Substitutions in a nanobody designed against MraZ

The starting design was a 116-residue nanobody modelled against the transcriptional regulator MraZ from Chloroflexota. It sat with all three CDR loops on a largely helical surface bordered by strands and loops. The structures and effects described here are a model's predictions, and none was verified by experiment.

Target sequence: MFFGEYSYKVDEKGRIPLPPNFRAQLKDGLVLAKGMGEKCIAVYSIAEWRRLSEKLAEKALTPANLRRLNRAIFGTAFSASFQGQGRIKLPDPLRTYAGIGDTVIVVGANNRVEIWSEDGWKPEITSAEEQASQIIESGV

Starting nanobody: QVQLVESGGGLVRTGGSLRLSCAASGSGVSILVAKWYRQAPGLQREWIATIFPHGLVLYASSVEGRFTGSRENEETVYLYLNNLEPEDTAVYYCEVLDYNSLEDYWGQGTQVTVSS

Structure prediction before any mutation:
């Protein structure tokens, strides 16, 4: 379970740290992939990546379609591990996909971590605040 | 209860076009995979298209070249029906795989009727 929001600078080697709690849940390895439907980098534990991959593969109908799925989704994912001081390297293709420059917003999204550009995160946080206000006003 | 809403069906003449949508808005569902099916009276449900993340769409041979699936965002997908024929008349359904729960959900269907 991942929760919280953190802001970090990307270092000159293209790396960011993760919070200690996130690192503890990812210590057995992690996968970096394009956000599924969002312009962010998604980070999964190996176990969660396997669950997701199996569900996606179930939706393929033929071996040819499974090959297309494997190339489109799995071929653009990167396995990774923590480097010194709890840092991970952000692969250039994923940085380009997510529009990441010098600063990232790292967000816990329950079953995954999301890494956003600062500009990409501003619209998301505004929408989340509006939805939260609506929930509070209607809540019990 | 999670409820998907298909819309965009209706009556159209042969050669016409429609855009169907499948919306998960307000449901808490984030669409990872969307599948479109159709069922004409007295026939078995027919798979039409599967919309994966990142622009991959798979089609049944019966509709390839005429139908186009697309994703608007994490809560909405479309199926564009072009060059419609009377044999395309059916109720069209979507099924989605939720990104967060990894469970499947179904909509109630939308009627498409193609007149000659």
């Amino acid at each position: 379970m991942f929760f919280g929001e953190y802001s970090y600078k990307v270092d000159e080697k293209g790396r960011i740290p993760l919070p200690p709690n996130f690192r503890a849940q990812l210590k057995d390895g992690l996968v970096l992939a394009k956000g599924m439907g969002e312009k962010c980098i998604a980070v999964y534990s190996i176990a969660e990546w396997r669950r997701l991959s199996e569900k996606l593969a179930e939706k393929a109908l033929t071996p040819a379609n499974l090959r297309r799925l494997n190339r489109a989704i799995f071929g653009t994912a990167f396995s990774a591990s923590f480097q010194g001081q709890g840092r991970i390297k952000l692969p250039d293709p994923l940085r380009t996909y997510a529009g990441i420059g010098d600063t990232v917003i790292v967000v816990g999204a329950n079953n995954r971590v999301e890494i956003w550009s600062e500009d990409g995160w501003k619209p998301e946080i505004t929408s989340a605040e509006e939805q939260a206000s609506q929930i509070i006003e209607s809540g019990v | 209860q999670v409820q998907l809403v298909e819309s965009g069906g209706g009556l159209v003449r042969t050669g016409g076009s429609l855009r169907l949508s499948c919306a998960a808005s307000g449901s808490g569902v984030s669409i990872l995979v969307a599948k479109w099916y159709r069922q004409a009276p007295g026939l078995q449900r027919e798979w039409i298209a599967t919309i994966f993340p990142h622009g991959l769409v798979l089609y049944a041979s019966s509709v390839e070249g005429r139908f186009t699936g697309s994703r608007e965002n994490e809560e909405t997908v479309y199926l564009y029906l072009n060059n419609l024929e009377p044999e395309d008349t059916a109720v069209y359904y979507c099924e989605v795989l939720d990104y967060n729960s990894l469970e499947d959900y179904w909509g109630q269907g939308t009627q498409v009727t193609v007149s000659s």

Numbering is sequential along each chain and follows no antibody scheme. In the binder's CDR1, L32 rested against target M36, L52 and L56. CDR2 spread F52, P53, H54, L56 and L58 from the target loop around M36 to the helix carrying N65, L69 and I73. In CDR3, Y99 and N100 hydrogen-bonded to target Y44 and R112 respectively, and D104 formed a salt bridge with target K59. This was the initial working design.

The first mutant was K35R+L102N. Binder K35, in CDR1, had only grazed target K59, while L102, in CDR3, had lain against target R51, L52 and K55. Per the model, the pair probably impaired recognition severely, and it was set aside. The mutant could not be placed reliably on the target. A short polar amide may have been a poor replacement for leucine on that helix, but its effect could not be separated from the arginine's.

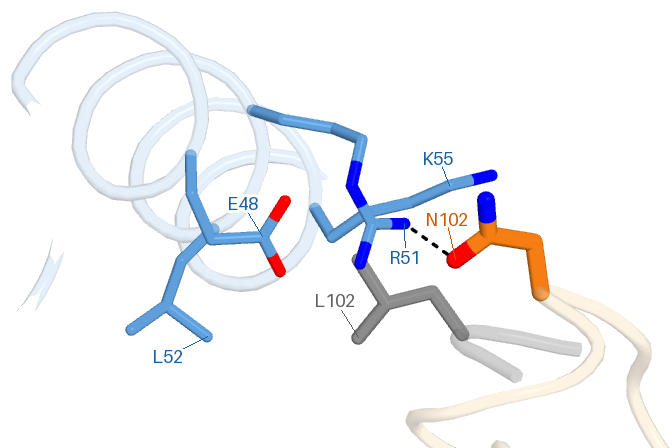
Binder L102N, with the old side chain in gray, the new one in orange and target E48, R51, L52 and K55 in blue. Only one of the repeated predictions is pictured each time, with dashes for its possible hydrogen bonds; some don't hold up in repeat predictions, and the text doesn't count them.

L102M changed only the binder leucine that met target R51, L52 and K55. This mutant was predicted to be a weaker binder than the working design and was dropped. Methionine kept target L52 and K55 but lost R51, suggesting that a flexible, unbranched chain fitted the helix less well despite being hydrophobic.

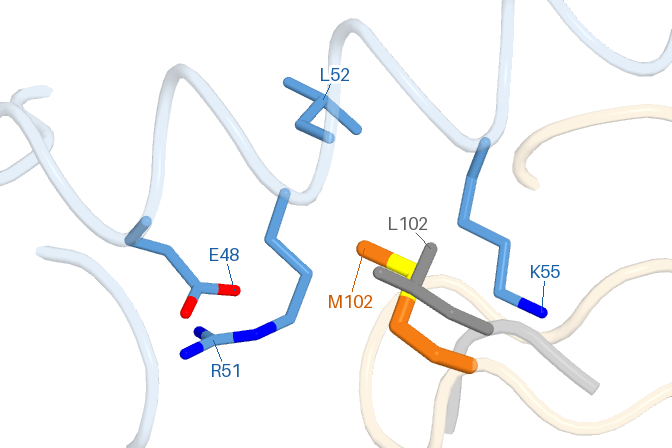
Binder L102M beside target E48, R51, L52 and K55.

Y99F removed the hydroxyl from a CDR3 tyrosine that had hydrogen-bonded to target Y44 and also touched M36, L52 and R112. Compared with the working design, it produced looser predicted binding, so tyrosine stayed. The phenyl ring kept the same neighbours, and its backbone gained a hydrogen bond to target N111. The bond to Y44 was gone, however, which was the likely cost.

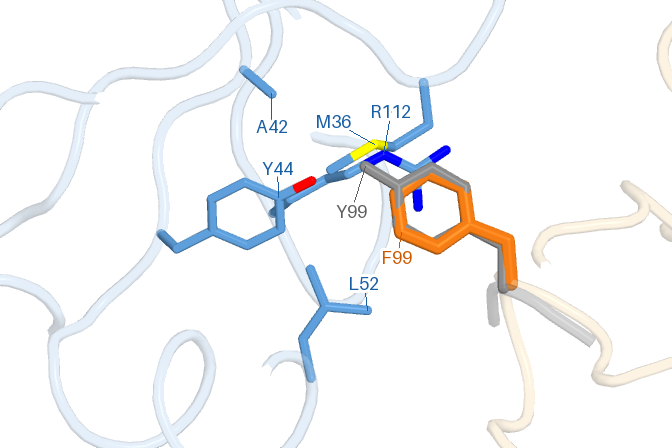
Binder Y99F among target M36, A42, Y44, L52 and R112.

S101I replaced a CDR3 serine that had just brushed target R51. Predicted affinity was similar to that of the working design, which remained unchanged. Isoleucine made the same glancing contact, so its extra hydrophobic surface probably had little to bury itself against.

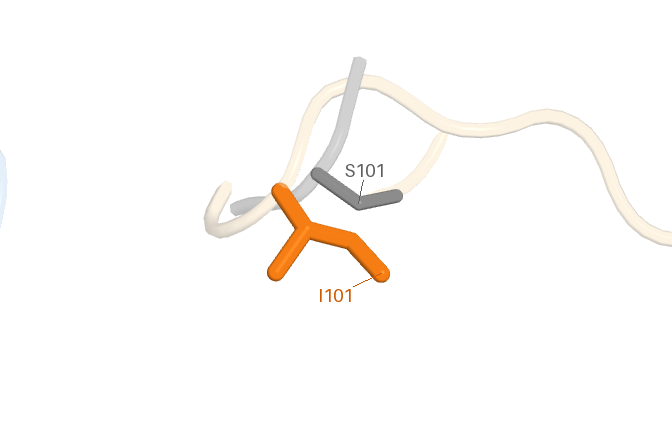
Binder S101I, with no target residue near enough to draw.

Next came L32I+H54F. Binder L32 had contacted target M36, L52 and L56, and H54, in CDR2, had contacted target K34, M36 and I73. Binding was expected to increase, and the pair entered the working design. I32 kept target M36 and L56 but gave up L52, while F54 retained the histidine's partners and added G35. A larger, less polar ring plausibly covered that target loop better, although neither substitution was tested alone.

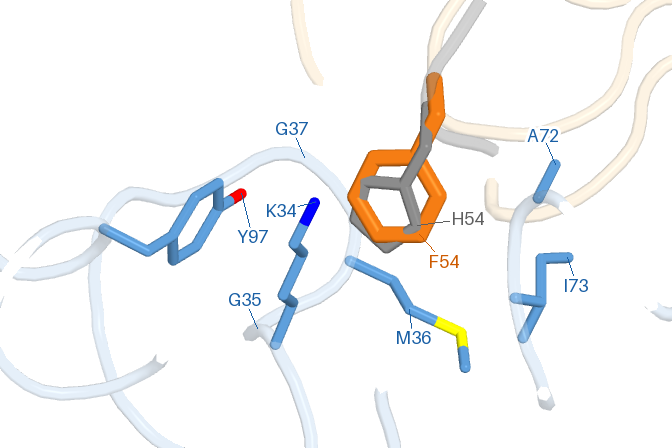
Binder H54F with target K34, G35, M36, G37, A72, I73 and Y97.

L58F altered a CDR2 leucine whose partner had been target N65. In the model, this mutant seemed to bind more strongly than the working design, and it was carried forward. F58 reached target R68 as well as N65, and binder F52 picked up target A60. The broad ring probably spanned more of the helix, where an arginine side chain offers a good surface for an aromatic group.

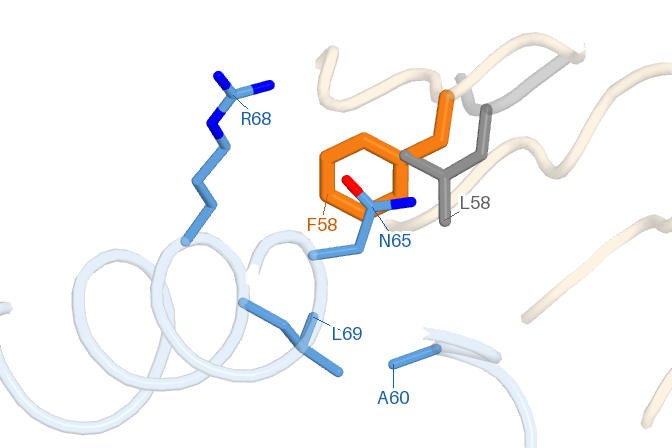
Binder L58F near target A60, N65, R68 and L69.

F54D+N100Q involved two loops. Binder F54 had covered target K34, G35 and M36, while N100 had made a hydrogen bond to target R112 and a backbone hydrogen bond to N111. The model indicated that recognition was probably greatly impaired, and neither change was kept. No trustworthy arrangement of the complex emerged. Swapping a packing ring for a small charged group could have been responsible, as could lengthening a well-placed amide.

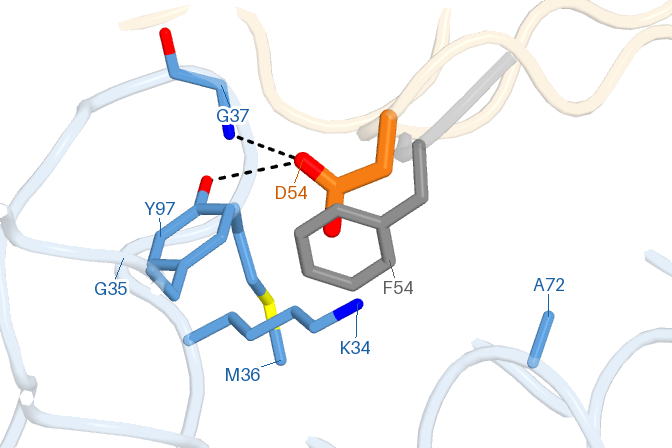
Binder F54D with target K34, G35, M36, G37, A72 and Y97.

L102M was then tried on the design carrying L32I+H54F+L58F, where the leucine still lay on target R51, L52 and K55. The mutant was computed to be a much weaker binder, and leucine was retained. This time methionine kept the same partners. Elsewhere, binder F52 lost target A60, while binder E74 and Y99 gained contact with target E38 and L52 respectively. Bringing two glutamates together may have hurt, but the contacts did not readily explain so large a drop.

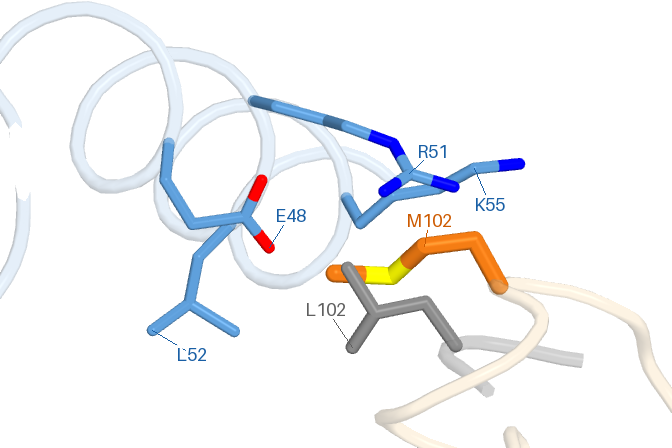
Binder L102M in this background, beside target E48, R51, L52 and K55.

F52V+P53Y changed adjacent CDR2 residues. F52 had touched target K59, A60 and L69, and P53 had touched target M36. The pair produced far looser predicted binding than the working design and was discarded. V52 reached only target L69, while Y53 stayed on M36. Their neighbours shifted too: binder F54 traded target K34 and M36 for L69 and A72, and binder L56 lost target L69. Shrinking one side chain while replacing a rigid proline probably disturbed how the whole loop sat, and a new hydrogen bond from binder Y99 to target R112 apparently did not compensate.

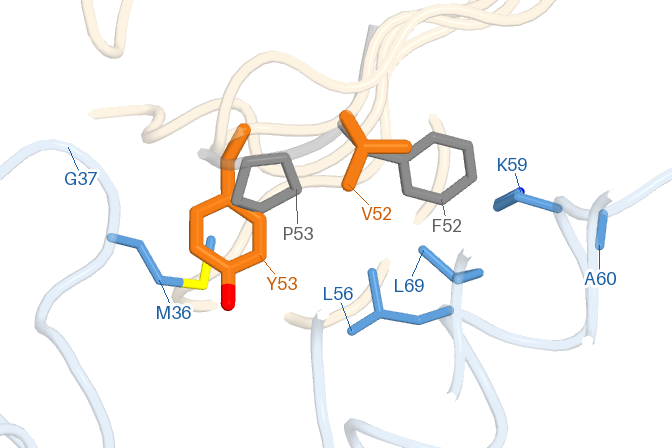
Binder F52V+P53Y with target M36, G37, L56, K59, A60 and L69.

Y99F was also repeated in this background, where the tyrosine leaned on target M36 and R112 and hydrogen-bonded to Y44. Binding was expected to decrease, so the working design stood. F99 touched target Y44, L52 and R112 and again made a backbone hydrogen bond to N111, but it lost M36. The missing bond to Y44 was common to both attempts, strengthening the case for the hydroxyl.

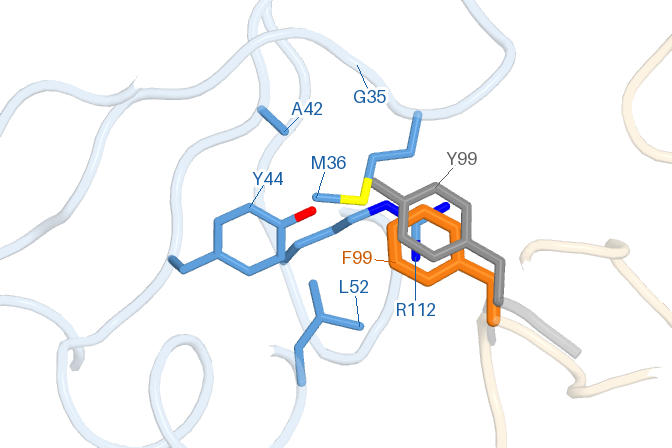
Binder Y99F among target G35, M36, A42, Y44, L52 and R112.

F52D+F58Y altered two CDR2 rings, the first lying against target K59, A60 and L69 and the second against target N65 and R68. The modelled mutant seemed to bind far less strongly than the working design and was not retained. Its position on the target was too uncertain to assign contacts. Both mutants lacking F52 had fared badly, hinting that this ring mattered, but each carried a second substitution.

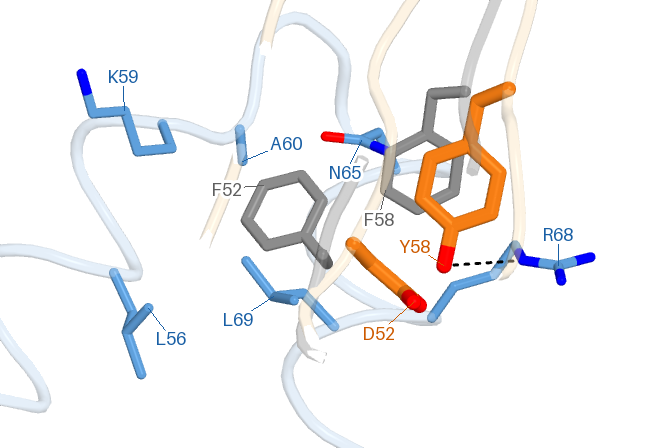
Binder F52D+F58Y with target L56, K59, A60, N65, R68 and L69.

K35S shortened a CDR1 lysine that by then made no consistent contact with the target. According to the model, it probably enhanced recognition, and it joined the working design. Serine made no lasting contact either, and binder F52 and L97 lost their contacts with target A60 and K59 respectively, so the contacts did not explain the gain. One possibility is that removing a positive charge near target K59 eased repulsion. The earlier arginine had preserved that charge, though it was never tested alone.

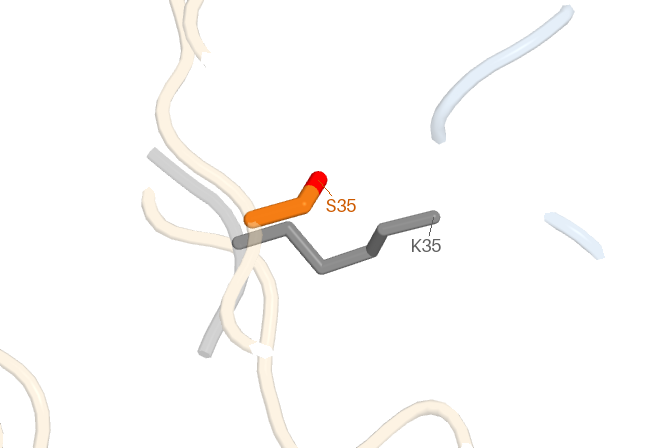
Binder K35S, with no target residue near enough to draw.

V57I+S101L paired a CDR2 valine that had no regular target partner with the CDR3 serine that skimmed target R51. Predicted affinity was about level with the working design, and neither substitution was adopted. I57 still found no partner and L101 only skimmed R51, suggesting that both positions were peripheral.

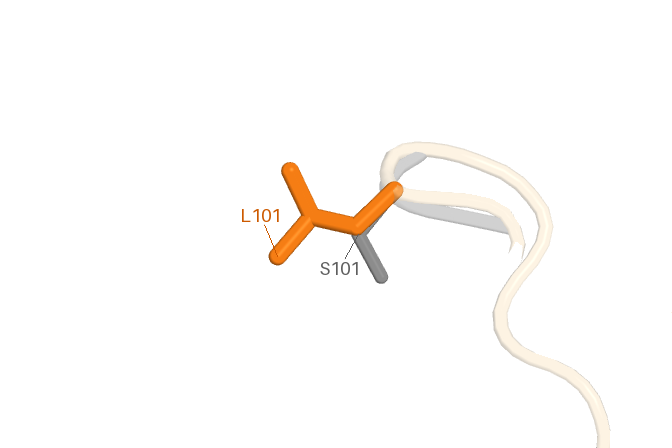
Binder S101L, with no target residue near enough to draw.

I32K put a charge where the binder's isoleucine had nestled against target M36 and L56. Binding was expected to fall sharply relative to the working design, so isoleucine stayed. Lysine touched target M36 and hydrogen-bonded to its backbone, but lost L56. Binder F54 also gained target Y97, and binder Y99 gained target L52 and a hydrogen bond to R112. The cost of placing a charge in a hydrophobic patch probably outweighed these additions.

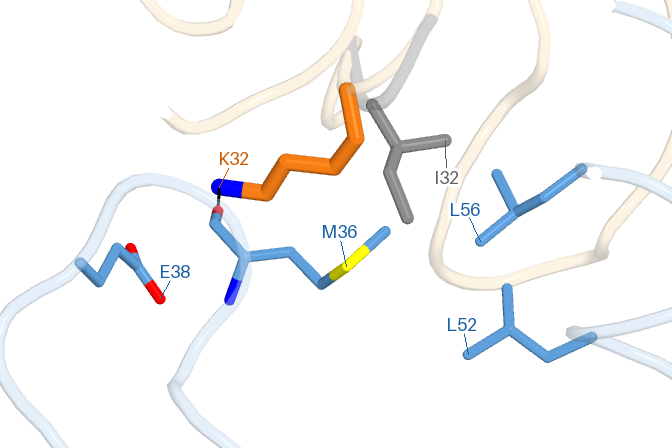
Binder I32K near target M36, E38, L52 and L56.

I32M exchanged the same isoleucine, on target M36 and L56, for a longer uncharged chain. In the model it seemed to bind less strongly than the working design, and it was left out. Methionine reached target L52 as well, binder F54 gained target Y97, and binder Y99 hydrogen-bonded to the backbone of target M36. The contacts alone did not account for the loss, though a branched side chain may give up less freedom on binding.

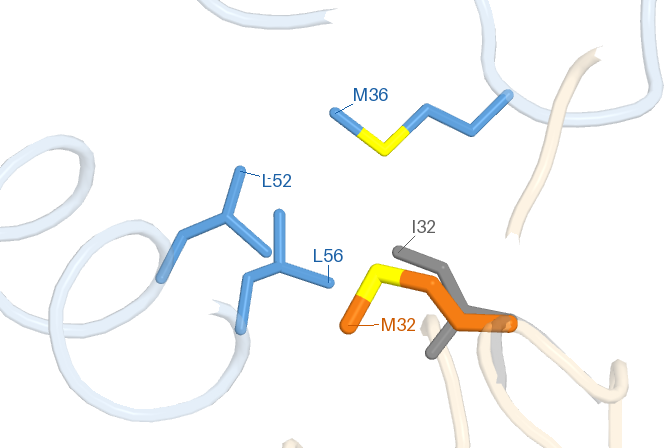
Binder I32M near target M36, L52 and L56.

The best design overall was therefore L32I+K35S+H54F+L58F. It was predicted to bind far better than the starting nanobody, with a confidently modelled interface.

Final nanobody: QVQLVESGGGLVRTGGSLRLSCAASGSGVSIIVASWYRQAPGLQREWIATIFPFGLVFYASSVEGRFTGSRENEETVYLYLNNLEPEDTAVYYCEVLDYNSLEDYWGQGTQVTVSS

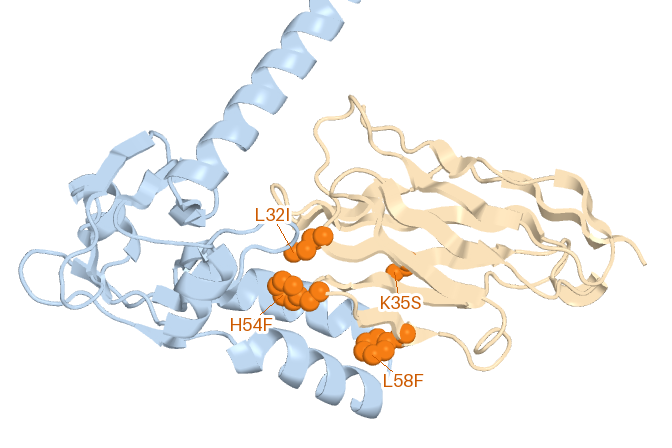
The final complex, with the target in pale blue, the binder in pale orange and the side chains of L32I+K35S+H54F+L58F as orange spheres.

For this face of MraZ, the predictions favored hydrophobic packing held in place by specific polar contacts. In the binder's CDR2, that meant phenylalanine at 58 against target N65 and R68 and, on the evidence of paired substitutions only, at 52 against target K59 and L69 and at 54 over the M36 loop. Branched hydrophobic residues suited binder position 32, against target M36 and L56, and position 102, against target R51, L52 and K55. Position 99 did best as tyrosine, bonded to target Y44, and serine was preferred to lysine at 35. The final binder also held target N111 and R112 through N100, and target K59 through salt bridges from E95 and D104, although those acids were never varied.

The predictions argued against lysine at binder position 32, methionine at 32 or 102, and loss of the hydroxyl at 99. Less directly, they disfavored small or acidic replacements for the rings at 52 and 54. Extra hydrophobic bulk at 57 or 101, where the target offered little to touch, brought no predicted benefit.